# Designing a minibinder for a Fulvivirga disulfide reductase

The target is a TlpA family protein disulfide reductase from Fulvivirga.

Target sequence: MVLVSVACSTKEQANTPQIDIKTLSGESSTLEDYEGKVVFLNIWATWCAPCIKEMPSIEKLTELYGDDVEFLIASNEEVDKIIQFKEKKSFKLNFVQLQNTPESLGVFALPATFVFNRAGELAFEEKGSRNWYSEESKSQIKKIITDE

Starting binder sequence: DNNYYYMYFRLPMPRPDGNRIITINVLLNKGDPDDIDYDIEVPDGLEDLSPAQRERLKRFVRAILEELDKHPRKSEKILKLRRELEEILRKLQ

Predicted starting complex, target first:
């Protein structure tokens, strides 16, 4: 019996950068490891005031959709710097380290938010800070959650 | 409403007397393209950048220029920023 891989002809063979994540405890993953879940990827930095300004609204969004959406609050900074930020702030957010430089992903402005559907396809992209708990934002995320 | 975003670039330049740092900071407002603040520090010695560093800087400067070009009307401050960025590209040729 031969196992036929669906990815035989769909393997990522173009110059599409792979998004590499590391938990603060050092566990590595890629975006593909979250296939089957909606992924909310927020790229930020500790020096980025607009990034920090939107975090309370992201936290409220995680309270609403955390069962359906994997939230990854990703910074390319050193892990110790991210941990220090997390310890000084009381945000209940899933802080992770982005292994890629933002530039290598084509990201030149922060904050940048990417929402991937359950198939791992980019469904939504936002540049700059936003109120993520507005009715518009909640509706946008809900549509992606239910769009299957 | 939150409307701001940063375009931030930092590149140490290796020098015999210590690293000098290329820094480009641009704070933009999605709702008002004329609401812009920036700081550019480009030390002498761009000719000493490696090919990879040069391309990285070029890419970032072009990304800022592309962002500025999304809006047809430009304030005096935006035109000044555009000229500074174009000068950086000229020096990197």

All structures and binding outcomes here are computed predictions, not measurements.

## The binder's first strand and first helix

The first candidate carries Y5I, K30R, F60Y and E67D. Binder Tyr5 rests on target Ala109, Lys127 and Gly128, and Phe60 on target Phe108, while Lys30 and Glu67 form salt bridges with target Glu126 and Lys127. Can you order it without worrying about losing binding?

Yes, predicted binding holds about steady, and the starting design remains the template, the base for further mutations. Arg30 loses its salt bridge while Tyr60 gains a hydrogen bond to the target's Phe108 backbone, so the changes may offset each other.

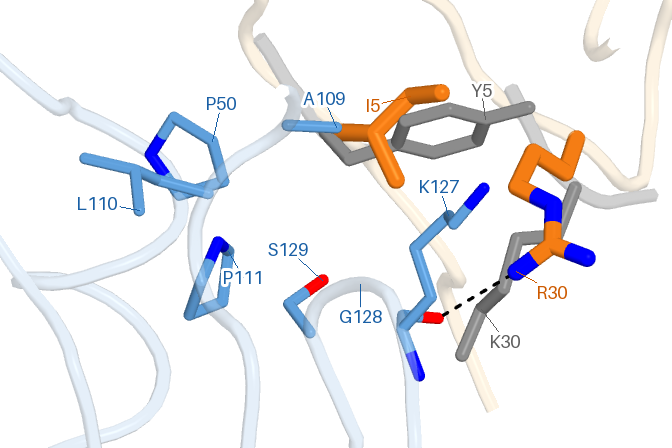
Y5I and K30R are shown near target Ala109 and Lys127, with old side chains gray, new ones orange and target residues blue. Here and below, any dashes link polar atoms that lie close in one sampled model; the text follows the consensus of the predictions, so the two can differ.

Binder Tyr8 lies against target Trp47, and Arg59 grazes target Glu103 and Phe108. Should Y8V with R59W count as a gain of binding?

No, predicted binding falls sharply. Val8 still meets target Trp47, and Trp59 settles against both of Arg59's neighbors, so the contacts alone do not explain the loss.

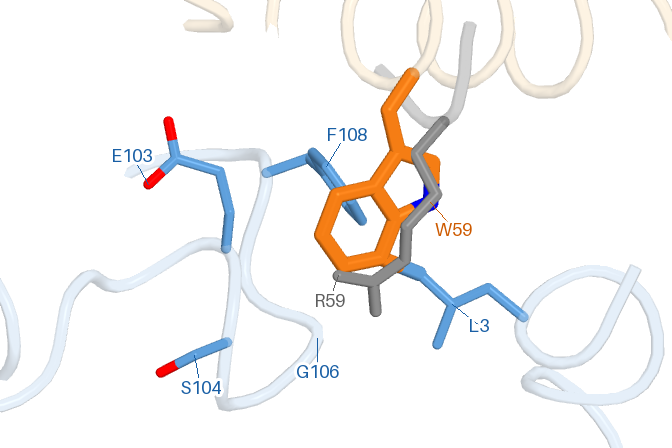
R59W is shown with target Glu103 and Phe108.

Binder Asn3 hydrogen-bonds through its backbone to target Ser129, Met7 touches target Phe108 and Ala109, Arg20 has no steady partner, and Arg59 makes only glancing contact. Would you regret ordering N3D, M7L, R20I and R59K together?

Probably, since modelled binding is far worse. The binder cannot be placed reliably, and no single mutation can be blamed.

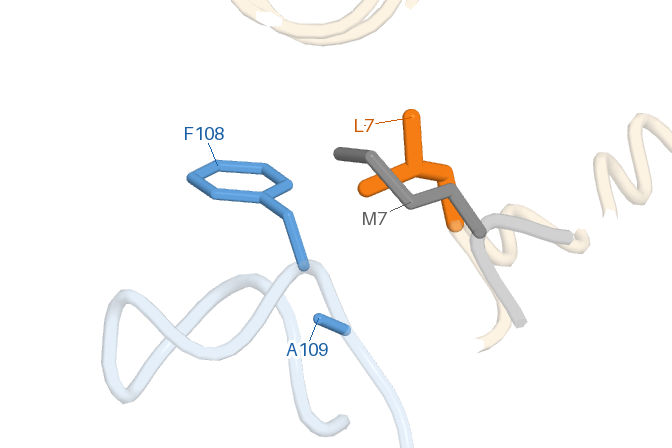
M7L is shown with target Phe108 and Ala109.

Binder Tyr4 leans on target Pro50 and bonds through its backbone to target Ser129, while Ala63 touches target Phe108. Would Y4F with A63S disrupt binding?

Yes, binding is predicted to weaken. Both positions keep their contacts, although binder Asn3 loses its backbone bond to target Ser129. A polar serine may suit the target's phenyl ring less well than alanine does.

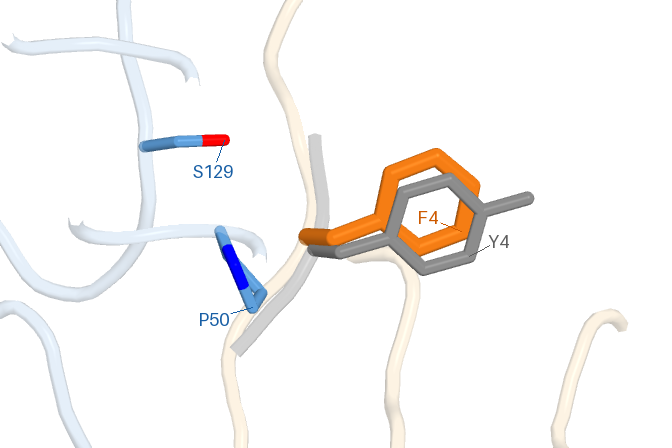
Y4F is shown with target Pro50 and Ser129.

## Around the target's Trp47 and Ala109

Next come N2E, M7V, Y8E and F9K. Binder Asn2 contacts target Ser129 and Arg130, Met7 target Phe108 and Ala109, and Tyr8 target Trp47, while Phe9 brushes target Glu103. Does this set help or hurt?

It hurts badly in the prediction, leaving no trustworthy docking arrangement. Trading two aromatic residues for charges may cost hydrophobic packing, at the interface or within the binder.

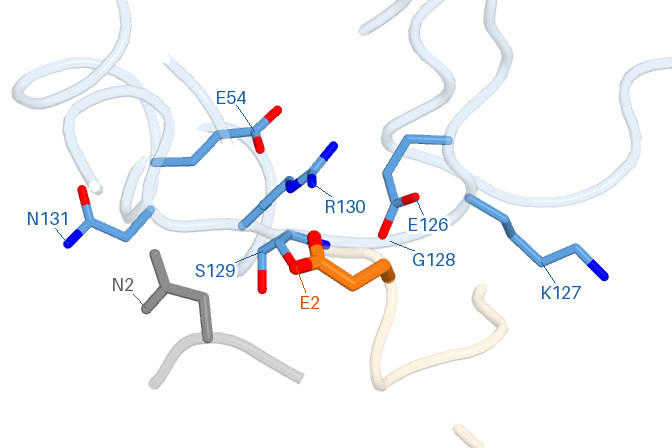
N2E is laid onto the template's pose near target Ser129 and Arg130.

Y5W and Y8V replace the binder tyrosines that meet target Ala109, Lys127, Gly128 and Trp47. Can you order this pair without risking binding?

No, expected binding drops steeply, and the binder's position becomes uncertain. Tryptophan may be too bulky here, but Y8V now appears in two poor candidates and is also suspect.

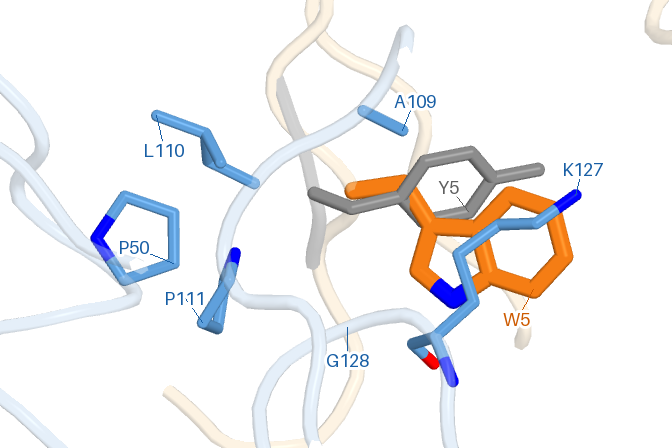
Y5W is laid onto the template's pose near target Ala109 and Lys127.

Binder Tyr6 covers target Trp47 and Cys48 and shares a backbone hydrogen bond with target Leu110. Tyr5 and Phe60 touch the target around Ala109 and Phe108, while Leu11 makes no steady contact. Do Y5R, Y6E, L11I and F60E add up to a gain?

No, computed binding is much poorer, with no dependable placement. Three aromatic contact residues become charged at once, which may be too much, though their separate effects are unknown.

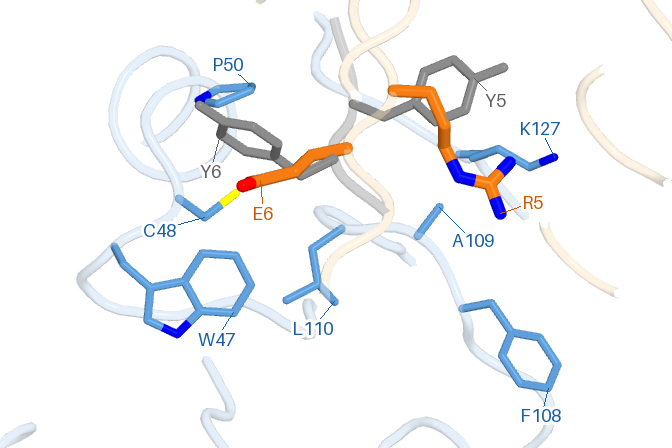
Y6E and Y5R are laid onto the template's pose near target Trp47, Cys48 and Lys127.

Y8Q and F60H alter the binder's contacts with target Trp47 and Phe108, while P12R and E41D change residues with no steady target partner. Is this combination an order you would regret?

No, predicted binding improves, and all four mutations enter the template. Gln8 stays against target Trp47, and His60 reaches target Glu103 as well as Phe108. Histidine's polar ring plausibly suits a spot beside both an acid and an aromatic, but no mutation is tested alone.

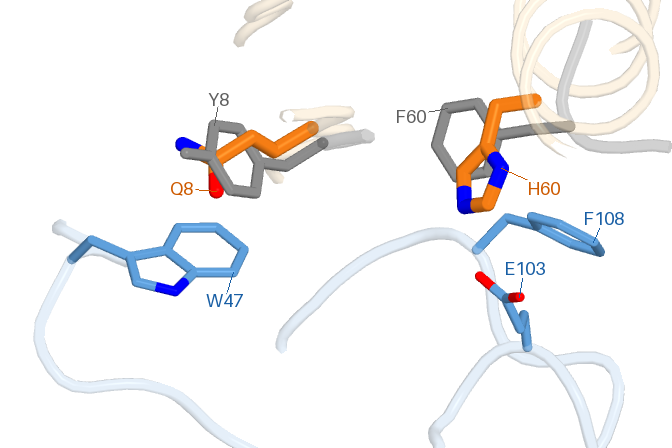
F60H and Y8Q are shown with target Trp47, Glu103 and Phe108.

Binder Tyr5 still meets target Ala109, Lys127 and Gly128, and Tyr6 now spans target Trp47, Cys48 and Pro50. Would Y5F with Y6F disrupt binding?

Yes, the predicted disruption is severe, and no clear binding position emerges. Only two hydroxyl groups are removed, suggesting that polarity matters at one or both sites, although the template's contacts do not show why.

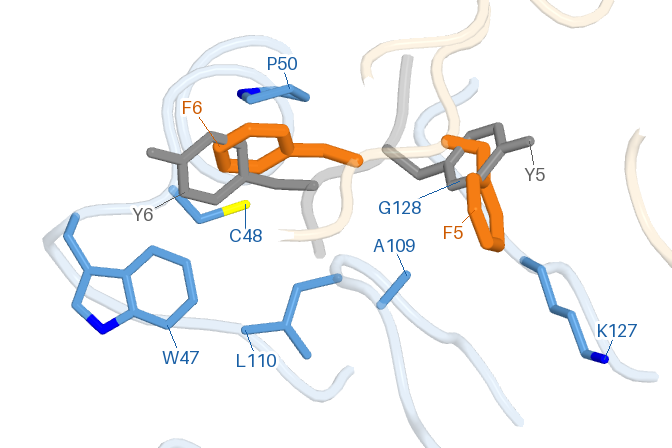
Y6F and Y5F are shown with target Trp47, Pro50 and Ala109.

## The target's Pro50 and Phe108 patches

In this template, binder Asn3 skims target Glu126 through Ser129, and Tyr4 contacts target Pro50 and Ser129. Does N3Q with Y4Q help or hurt?

Neither, by prediction, so the template stays. Gln4 preserves the packing and backbone bonds, which suggests that position 4 does not need a ring.

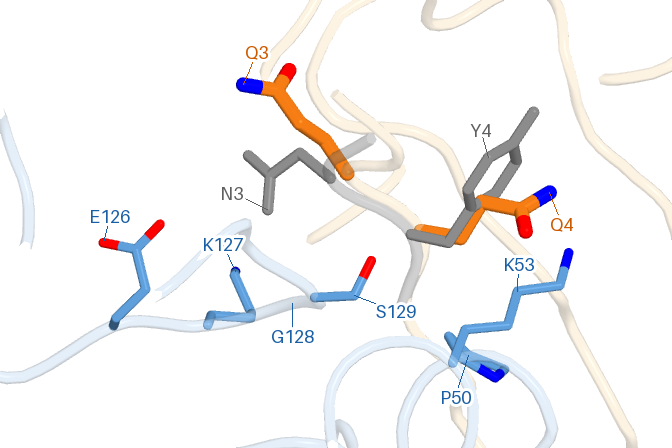
Y4Q and N3Q are shown with target Pro50, Lys53 and Ser129.

On the binder's first helix, His60 and Ala63 touch target Phe108, His60 also meets target Glu103, Arg59 grazes both target residues, and Glu67 pairs with target Lys127. Should R59S, H60L, A63K and E67D be considered a gain?

No, modelled binding suffers a large loss. Asp67 keeps the salt bridge, but Ser59 loses contact, Leu60 hardly reaches target Phe108, and binder Met7 comes away from it. A long, charged Lys63 may disturb packing around that ring.

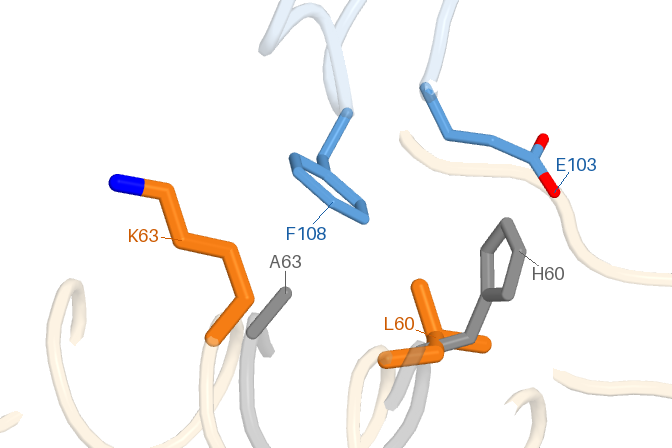
H60L and A63K are shown with target Glu103 and Phe108.

Binder Tyr4 and Tyr6 both lie against target Pro50, with Tyr6 also covering target Trp47 and Cys48. Would you regret ordering Y4D with Y6E?

No, binding is predicted to improve, and both mutations join the template. Packing and backbone bonds survive, while Asp4 adds a salt bridge to target Lys53 and Glu6 a hydrogen bond to the target's Ala49 backbone. These bonds likely explain the gain, as acids suit both lysines and exposed backbone NH groups. The earlier loss involving Y6E therefore probably depends on its companion mutations.

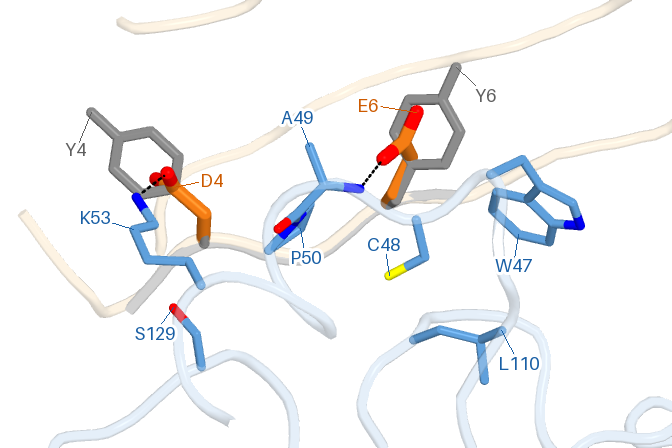
Y6E and Y4D are shown with target Ala49, Pro50 and Lys53.

## Between the target's Lys127 and Trp47

Binder Tyr5 now touches target Ala109 and Lys127, while Lys80, in the second helix, has no steady target contact. Would Y5R with K80R disrupt binding?

Yes, computed binding is far weaker, and the binder shifts. Arg5 takes over binder Lys30's bonds to target Glu126 and Lys127, and Glu6 replaces Asp4 as the partner of target Lys53. The new bonds apparently cannot compensate for the shift and the lost packing on target Ala109.

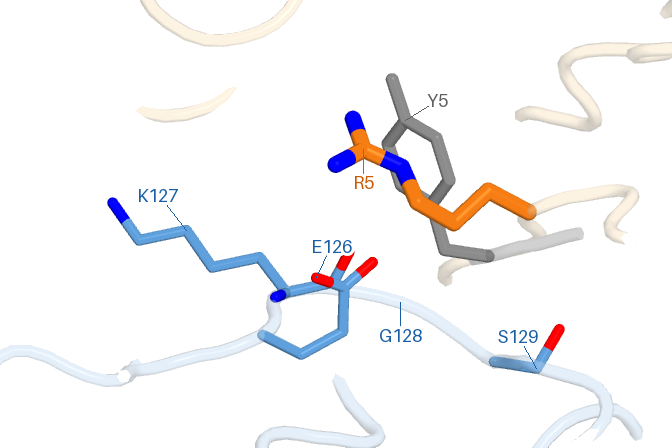
Y5R is shown near target Glu126 and Lys127, with the template laid onto the new pose.

In the current template, binder Gln8 both touches and hydrogen-bonds to target Trp47, and Ala63 sits against target Phe108. Can you safely order Q8I with A63L?

No, expected binding drops a long way. Both new residues keep their packing partners, but Ile8 cannot make the hydrogen bond. That loss, crowding by Leu63, or both may be responsible.

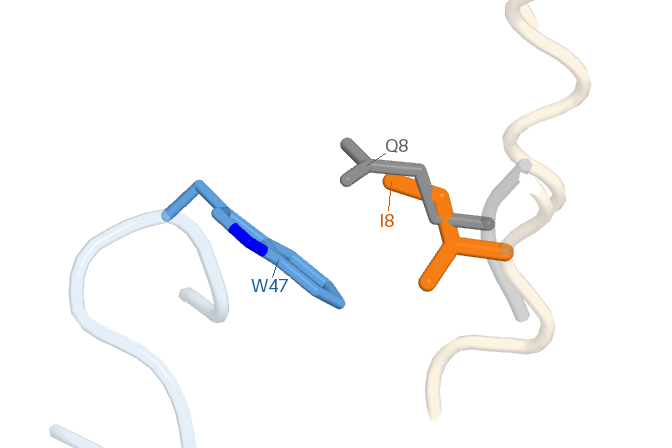
Q8I is shown with target Trp47.

Binder Tyr5 rests on target Ala109 and Lys127, and binder Lys70 holds a like charge near that lysine. Does Y5L with K70T help or hurt?

Neither, as predicted binding is about the same, and the template is kept. Leu5 preserves the packing, Thr70 removes the like charge, and Asn3 gains a hydrogen bond to target Glu126. Binder Lys30 loses its bonds to target Glu126 and Lys127, perhaps cancelling any benefit.

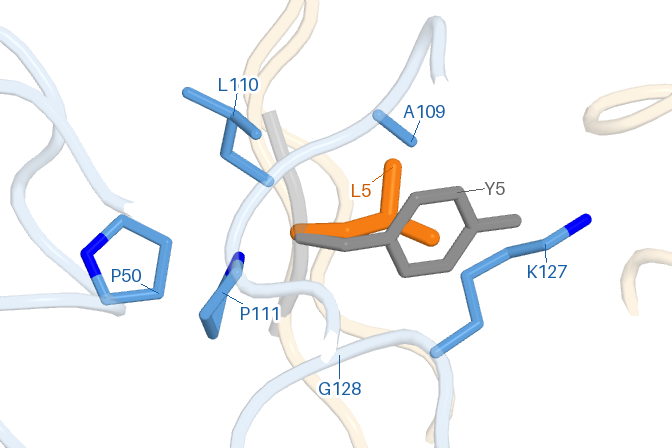
Y5L is shown with target Ala109 and Lys127.

## The whole interface

The best design carries Y4D, Y6E, Y8Q, P12R, E41D and F60H. It is predicted to bind better than the start, with a confidently modelled interface.

Final binder sequence: DNNDYEMQFRLRMPRPDGNRIITINVLLNKGDPDDIDYDIDVPDGLEDLSPAQRERLKRHVRAILEELDKHPRKSEKILKLRRELEEILRKLQ

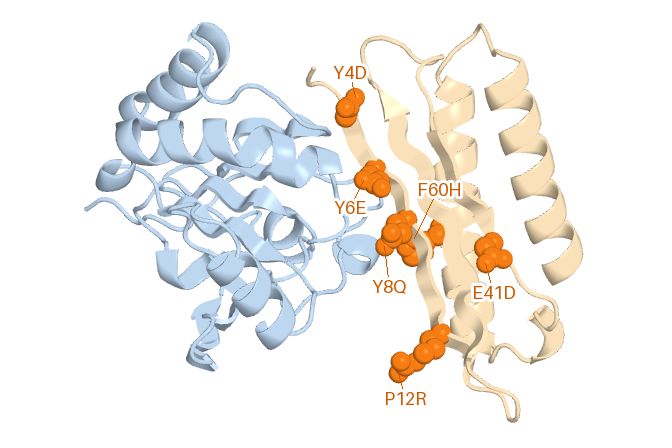
The final complex shows the target in pale blue and the binder in pale orange, with side chains that differ from the start as orange spheres.

The predictions favor a binder strand held by backbone hydrogen bonds from positions 4 and 6 to target Ser129 and Leu110. Acids work well together at these positions, reaching target Lys53 and the Ala49 backbone. Binder position 5 accepts tyrosine, isoleucine or leucine against target Ala109, and position 8 suits glutamine beside target Trp47.

Around target Phe108, the favored binder keeps Met7, His60 and a small Ala63. Its Lys30, Arg56 and Glu67 supply salt bridges to target Glu126, Glu103 and Lys127.

Because mutations always come in groups, the warnings are tentative. The predictions disfavor arginine or tryptophan at binder position 5, phenylalanine at both 5 and 6, replacing Met7, valine, isoleucine or glutamate at 8, and serine, lysine or leucine at 63.